# Nanobody design against a HicA family toxin

The target is a bacterial addiction module toxin of the HicA family.

Target sequence: MKYGELTKKLRRLGIEFRRQARGSHEIWWDPKRKLYTVIPNHPGKEIKRKTLAGILRDFGLKEDDLGRL

Starting nanobody, numbered sequentially along the chain: QVQLVESGGGVVQAGGSLRLSCAASGSTLSSSDQAWYRQAPGNVRRLVAAIERGSGSINYEDSVRGRFTISRDNAENTVSLQMNSLKPEDTAIYYCNVQKLDEEGGFFRTSWGQGTQVTVSS

Predicted complex (target, then binder):
């Protein structure tokens, strides 16, 4: 899964870009639940499975929650 | 990495009370945000109560305000949730959550406990 697909699915869950951090790292958050994560923005590259799992865990989500979007 | 262990869940009748506790190890709670979340079957985890680092500001979900009290014991490195006047709709798995946010550095550390079941019978 690439950055564009991941962030599109996260936006459907109400998760939003919050601000730019160091390098390619972006802070994303769920404003209703006050949960945060860091997402690397590397255009055209697959997000590593461990990184994706960490992003989902930060929001209390599983991959199945994204598969429905 | 912070490890979190919840306890205090169980089965209680409507109108009853329970006290949840979350013991943290690996870091001090005063340097992070603490919260309780809950998840009913088929739903996402939703915020119940939170304490901000630094200020200690407390926020509650509207449906629990006046019934639930979040507190932190820095000496015991625990965060607790006193739940009074329990209702069947409070039935859920309750999760302790700790977030350490460095907005200038752009780093987050998020830890979840394994959850403790609360069941409120009518």
């Amino acid at each position: 899964m690439k950055y564009g697909e991941l962030t599109k699915k996260l936006r459907r869950l109400g998760i939003e870009f919050r601000r730019q951090a160091r390098g390619s790292h972006e802070i994303w958050w769920d404003p209703k639940r006050k949960l945060y994560t860091v997402i690397p923005n590397h255009p055209g590259k697959e997000i590593k499975r461990k990184t994706l799992a960490g992003i989902l865990r930060d929001f209390g989500l599983k991959e199945d929650d994204l598969g429905r979007l | 990495q912070v490890q979190l262990v919840e306890s205090g869940g169980g089965v209680v009748q409507a109108g009853g009370s329970l006290r949840l506790s979350c013991a943290a190890s690996g870091s001090t709670l005063s340097s992070s945000d603490q919260a309780w979340y809950r998840q009913a079957p088929g739903n996402v985890r939703r915020l119940v109560a939170a304490i901000e680092r630094g200020s200690g500001s407390i926020n509650y979900e509207d449906s629990v305000r006046g019934r639930f009290t979040i507190s932190r014991d820095n000496a015991e490195n625990t965060v607790s949730l006193q739940m009074n006047s329990l209702k069947p709709e409070d039935t859920a798995i309750y999760y302790c959550n700790v977030q350490k946010l460095d907005e200038e550095g752009g780093f987050f550390r998020t830890s979840w406990g394994q959850g403790t079941q609360v069941t409120v019978s009518s």

All structures and binding outcomes here are computed predictions, and none has been measured experimentally.

## Round 1

What does T110R, in the binder's CDR3, do?

Result: Predicted binding is far weaker than for the starting design. T110 rests against the target's helical residue D58, and with arginine the complex has no reliable placement. Although its charge complements aspartate, the long side chain may not fit this spot.

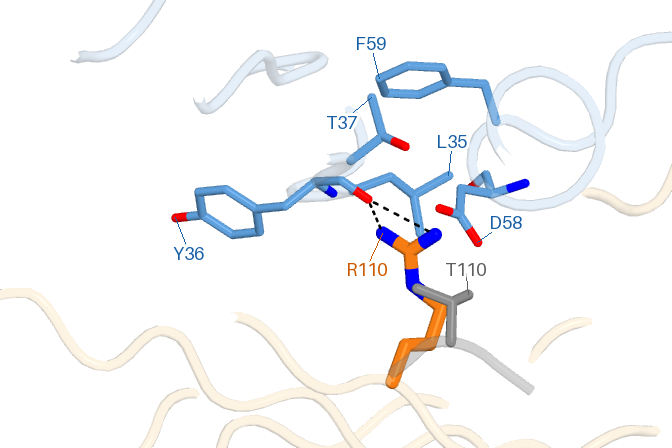
T110R near target L35, Y36, T37 and D58, with the old side chain gray, the new one orange and target residues blue. Here and below, any dashes link polar atoms that lie close in one sampled model; some don't hold up in repeat predictions, and the text doesn't count them.

## Round 2

How does the CDR3 substitution Q99V fare?

Result: The variant is predicted to bind much more weakly. Q99 hydrogen-bonds to the backbone of target strand residues K34 and Y36 and lies against L35. Valine's side chain cannot form such bonds, which may be why no dependable binding arrangement emerges.

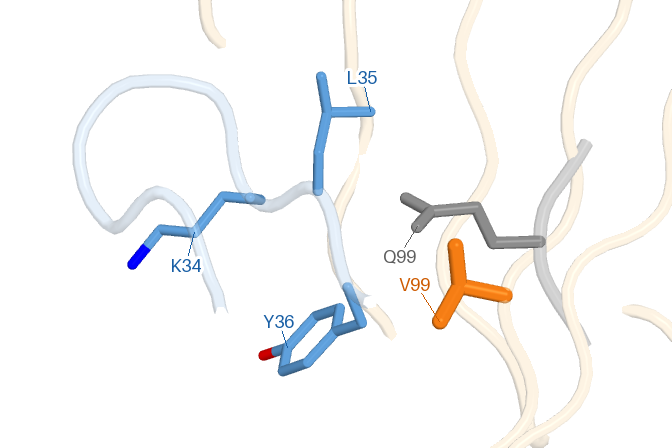
Q99V beside target K34, L35 and Y36.

## Round 3

What happens with F107L and F108L together in CDR3?

Result: The pair badly underperforms in silico. F108 leans on target Y36, while F107 has no consistent target contact. With both rings replaced by leucine, the binder's position becomes uncertain, and this round cannot show which substitution is responsible.

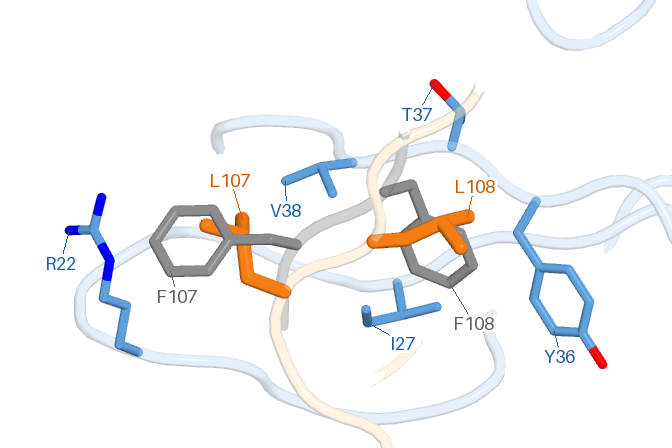
F107L and F108L with target R22, I27, Y36, T37 and V38.

## Round 4

What comes of combining Q99M and T110S?

Result: This design is predicted to bind far worse. Methionine lacks the amide that Q99 offers the target backbone at K34 and Y36, and serine has less surface than T110 to set against target D58. Either loss could account for the poorly defined complex.

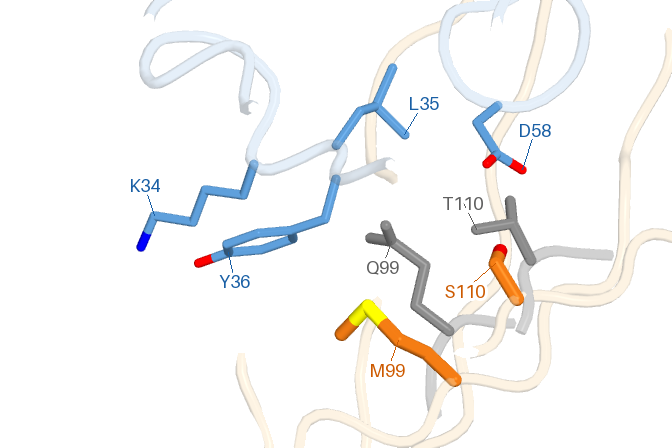
Q99M and T110S near target K34, L35, Y36 and D58.

## Round 5

How does E103P, in CDR3, compare?

Result: Predicted binding is essentially unchanged, so the starting design is kept. E103 only grazes target R19, and proline makes no lasting contact. The glutamate appears to contribute little at this stage.

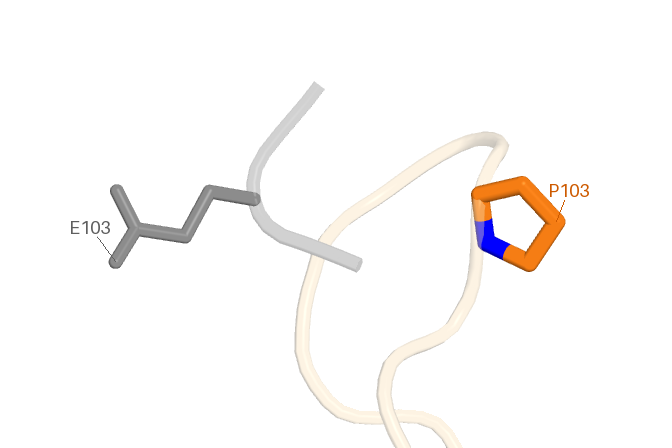
E103P, with the old binder laid onto the new pose and no target residue near enough to draw.

## Round 6

What does T110S do alone?

Result: Predicted binding is much weaker. Serine keeps the hydroxyl but lacks threonine's methyl group, and the fit against target D58 gives way to an uncertain placement. That so small a change matters suggests a need for threonine's particular shape.

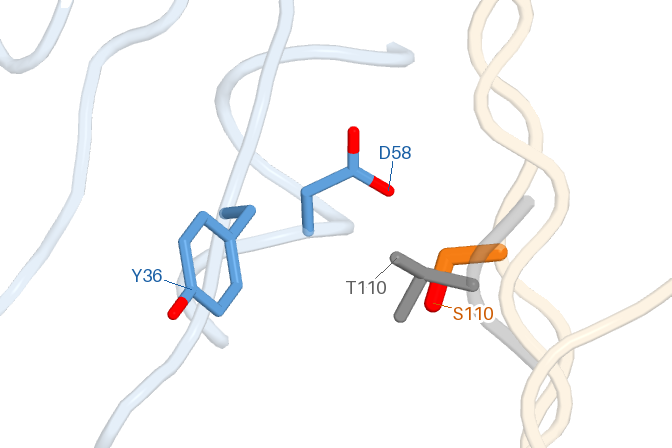
T110S beside target Y36 and D58.

## Round 7

How does the binder respond to Q99I?

Result: It is predicted to bind far more weakly. Isoleucine could in principle sit against target L35, but it cannot replace glutamine's hydrogen bonds to the K34 and Y36 backbone. No credible complex is found.

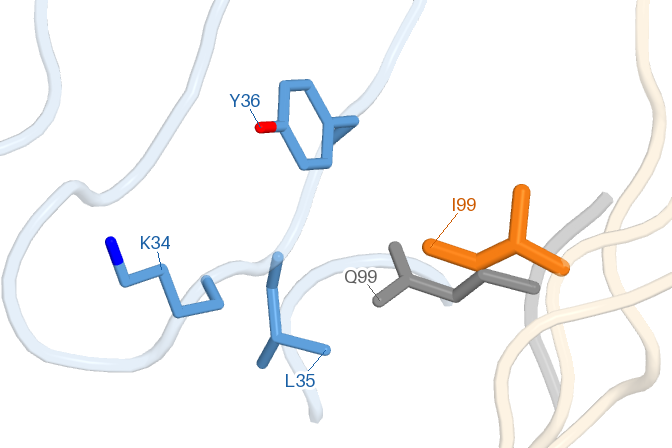
Q99I, laid onto the earlier design's pose, near target K34, L35 and Y36.

## Round 8

What is the effect of Q99Y?

Result: The variant underperforms in silico by a wide margin, and its placement is unresolved. Tyrosine can hydrogen-bond, but its hydroxyl sits at the end of a rigid ring and probably cannot meet the target backbone as glutamine's amide does.

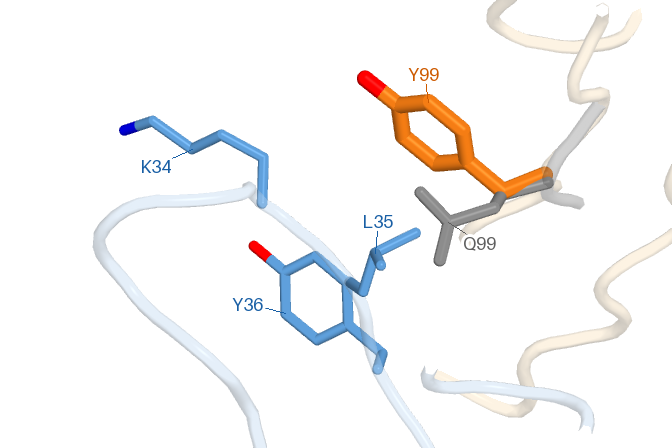
Q99Y, laid onto the earlier design's pose, with target K34, L35 and Y36.

## Round 9

What follows from Q99W?

Result: Predicted binding is again far weaker. Glutamine's bonds to the target strand give way to an ill-defined complex. Tryptophan is bulky and has a donor but no comparable acceptor, so it is likely a poor stand-in for an amide.

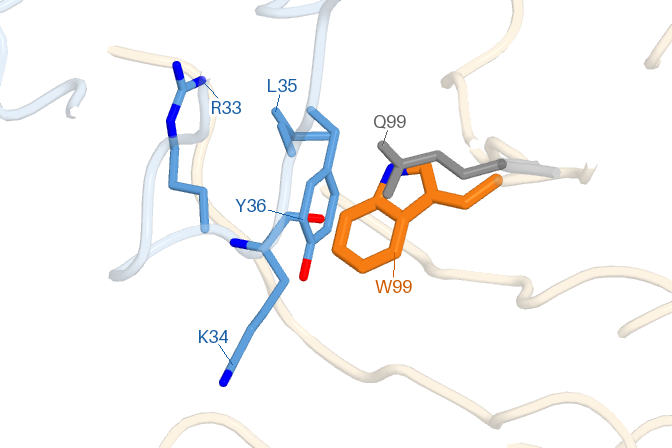
Q99W, laid onto the earlier design's pose, near target R33, K34, L35 and Y36.

## Round 10

Where does Q99L leave the design?

Result: It is predicted to bind much worse, with no settled position on the target. Leucine is close to glutamine in size but nonpolar, which points to the lost backbone hydrogen bonds more than to bulk.

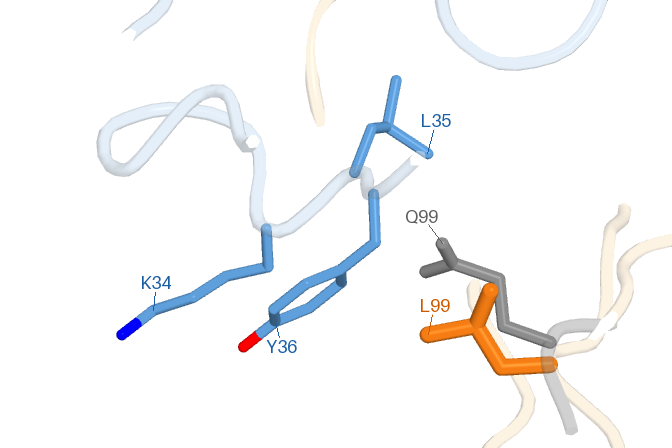
Q99L, laid onto the earlier design's pose, beside target K34, L35 and Y36.

## Round 11

What does N97I, at the base of CDR3, do?

Result: Predicted binding is far weaker. N97 only brushes target L35, yet isoleucine leaves the complex without a reliable arrangement. So light a contact does not explain the drop, though branching close to the backbone may fit poorly here.

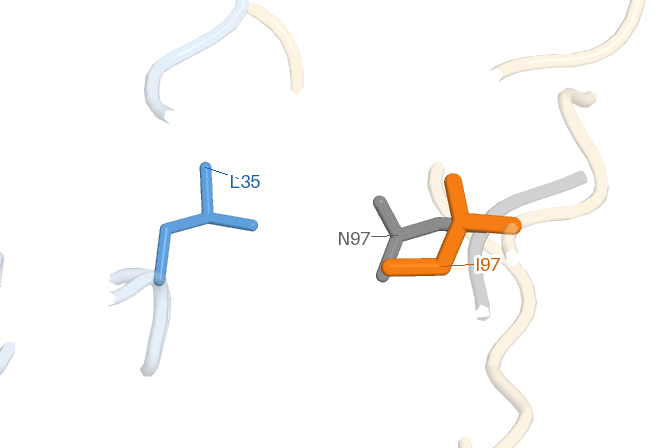
N97I next to target L35.

## Round 12

How do F107L and T110I fare together?

Result: The combination heavily underperforms in silico and yields no trustworthy complex. F107 has no regular contact to lose, whereas T110I replaces a hydroxyl with a nonpolar group beside the target's charged D58. That seems unfavorable, but the two effects cannot be separated.

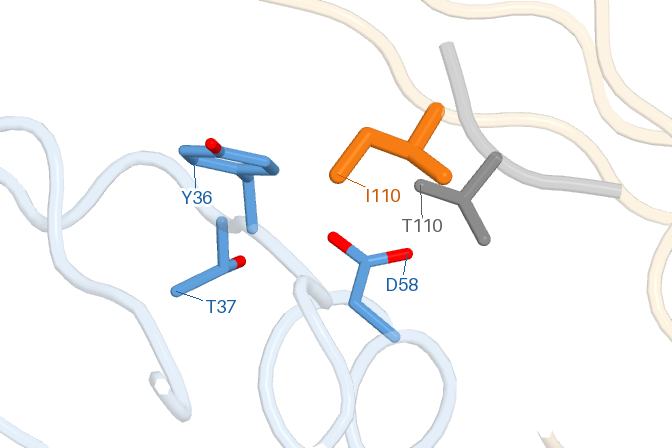
T110I near target Y36, T37 and D58.

## Round 13

What happens with L29I, in CDR1?

Result: The variant is predicted to bind more tightly and becomes the best design so far, so I29 is carried forward. Neither leucine nor isoleucine touches the target consistently, and the contacts do not explain the gain. An indirect effect on loop shape is possible.

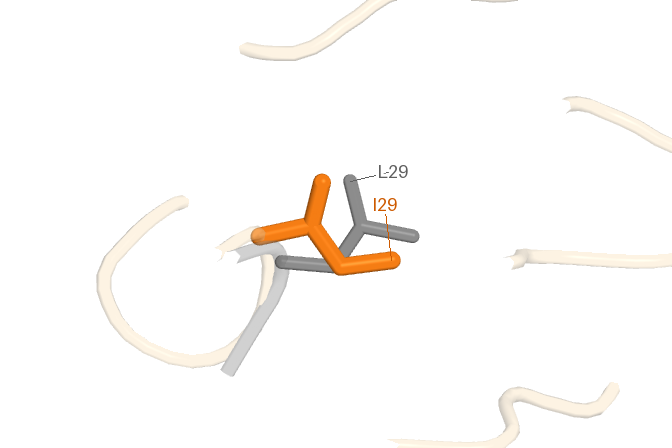
L29I, with no target residue close enough to draw.

## Round 14

What comes of adding E103Y and T110D?

Result: Predicted binding is much weaker than for the L29I design, and the placement becomes doubtful. Tyrosine replaces a glutamate that only skims target R19, while aspartate puts a negative charge beside target D58. Repulsion there is plausible, though neither substitution is tested alone.

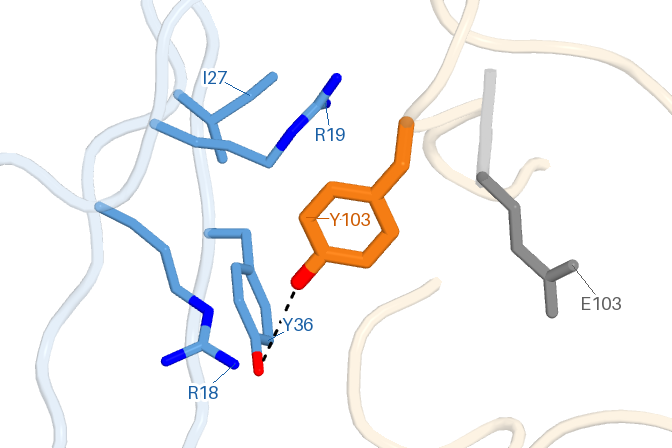
E103Y with target R18, R19, I27 and Y36.

## Round 15

How do Q99N and G105T, both in CDR3, compare?

Result: This variant is predicted to bind far worse, with no clear binding mode. Asparagine keeps the amide but may be too short to reach the target backbone. G105 lightly touches target A21 and R22, where threonine could crowd or stiffen the loop. Either change could be responsible.

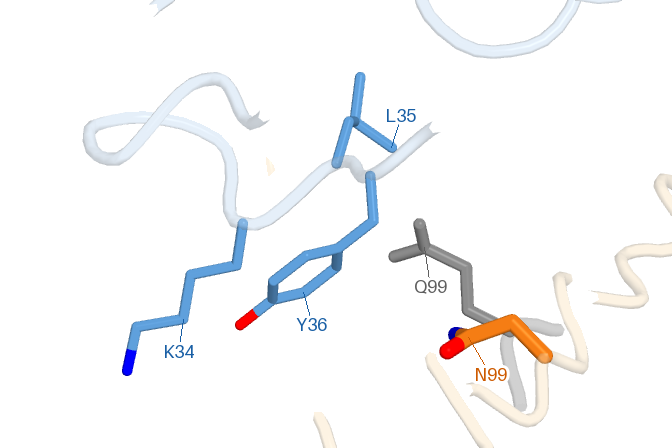
Q99N beside target K34, L35 and Y36.

## Round 16

What is the effect of N59E in CDR2 together with F107L?

Result: The pair is predicted to bind much more weakly. In the best design so far, binder N59 grazes target K34, and F107 now rests on target H25. Glutamate might complement the lysine, but no reliable complex results. Losing the ring at 107 may matter, though F107L is not isolated.

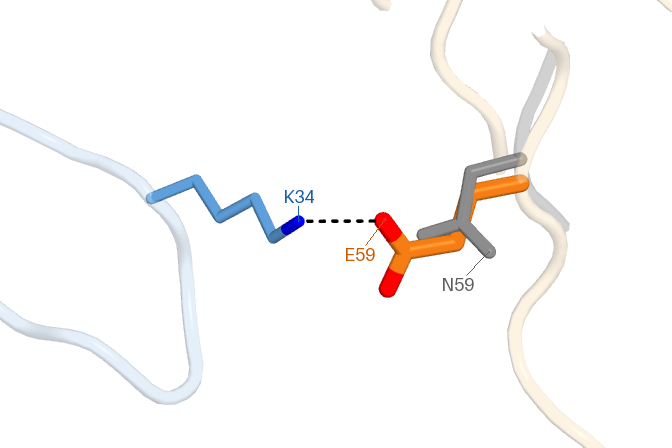
N59E near target K34.

## Round 17

What does F108L do as a single substitution?

Result: It outperforms the best design so far in silico and is kept. Phenylalanine contacts only target Y36, whereas leucine reaches Y36, T37 and D58. The binder also gains hydrogen bonds from the E104 backbone to the target R22 backbone, and from the G106 backbone to target H25.

The smaller side chain may let CDR3 settle closer. This casts suspicion on F107L in round 3, although that design also lacked I29.

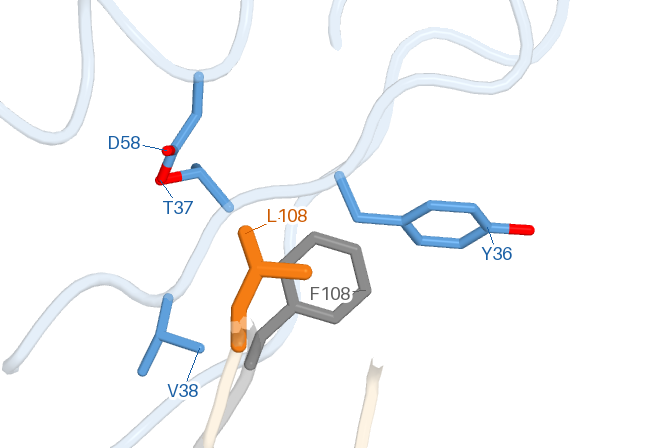
F108L among target Y36, T37, V38 and D58.

## Round 18

How does T110N fare?

Result: Predicted binding is far weaker. T110 here both hydrogen-bonds to target D58 and packs against it. Asparagine keeps that bond and adds one to the target Y36 backbone, but loses the packing.

Elsewhere, binder Q39, R45 and E103 gain hydrogen bonds to target G60, R57 and R19, respectively. However, binder Y37, Q99 and E103 no longer pack against target R33, L35 and R19. The extra polar contacts apparently do not make up for a looser fit.

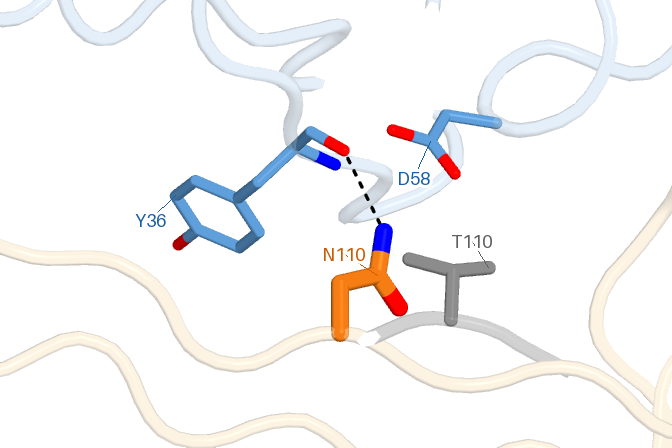
T110N beside target Y36 and D58.

## Round 19

What happens with N97F and L108V together?

Result: The design is predicted to bind better, and both substitutions are kept. F97 sits against target L35, which asparagine only brushed. V108 retains contact with target T37 and D58 and exchanges Y36 for V38.

The gain comes despite Q99 losing its bond to the target K34 backbone and its contact with L35, and binder L101 leaving target I27. The flat ring may cover L35 in a way isoleucine could not, but neither substitution can be credited alone.

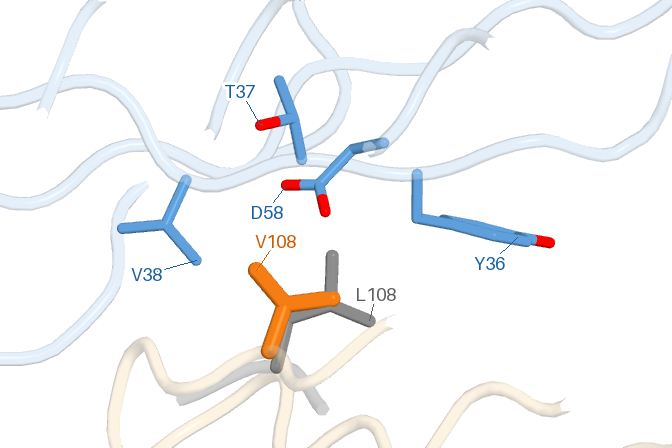
L108V among target Y36, T37, V38 and D58.

## The best design overall

The round 19 design is the best, carrying L29I, N97F and F108V relative to the start. It is predicted to bind far more tightly than the starting nanobody, although its modelled interface is only moderately certain.

Final sequence: QVQLVESGGGVVQAGGSLRLSCAASGSTISSSDQAWYRQAPGNVRRLVAAIERGSGSINYEDSVRGRFTISRDNAENTVSLQMNSLKPEDTAIYYCFVQKLDEEGGFVRTSWGQGTQVTVSS

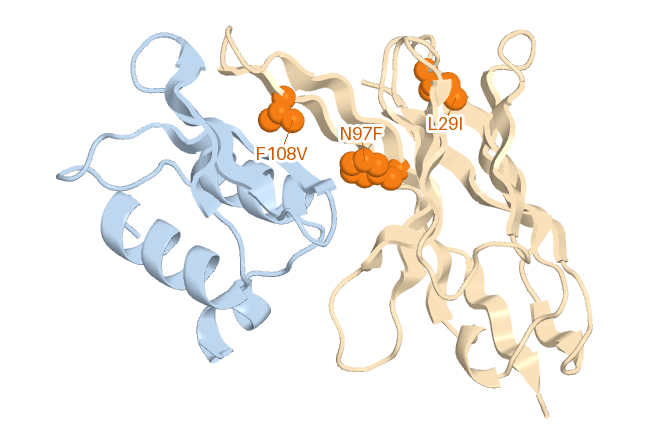
The whole final complex, with the target pale blue, the binder pale orange and side chains that differ from the start as orange spheres.

## What this target wants from a binder

The predictions favor a binder that grips the target's R33 to V38 stretch and the neighboring R57, D58 and G60. Binder framework residues Y37, R45 and W112 hydrogen-bond and pack there, though they were never varied. In CDR3, L101 rests on target Y36, the E104 and G106 backbones bond to target R22 and H25, and E103 forms a salt bridge with target R18, a contact whose value is untested.

Two binder positions look especially demanding. Position 99 favors glutamine, whose amide reaches the target backbone at Y36, over aliphatic or aromatic replacements. Position 110 favors threonine, which combines a hydrogen bond with a close fit against target D58. Every variant that changes either residue is predicted to bind far worse.

Position 108 favors a modest aliphatic side chain near target T37 and D58. Phenylalanine at 97 covers target L35, with the caveat that it arrives together with V108, and isoleucine at 29 helps for reasons the contacts do not reveal. The predictions argue against isoleucine at 97, against trading close packing for extra hydrogen bonds at 110 and, less certainly, against leucine at 107.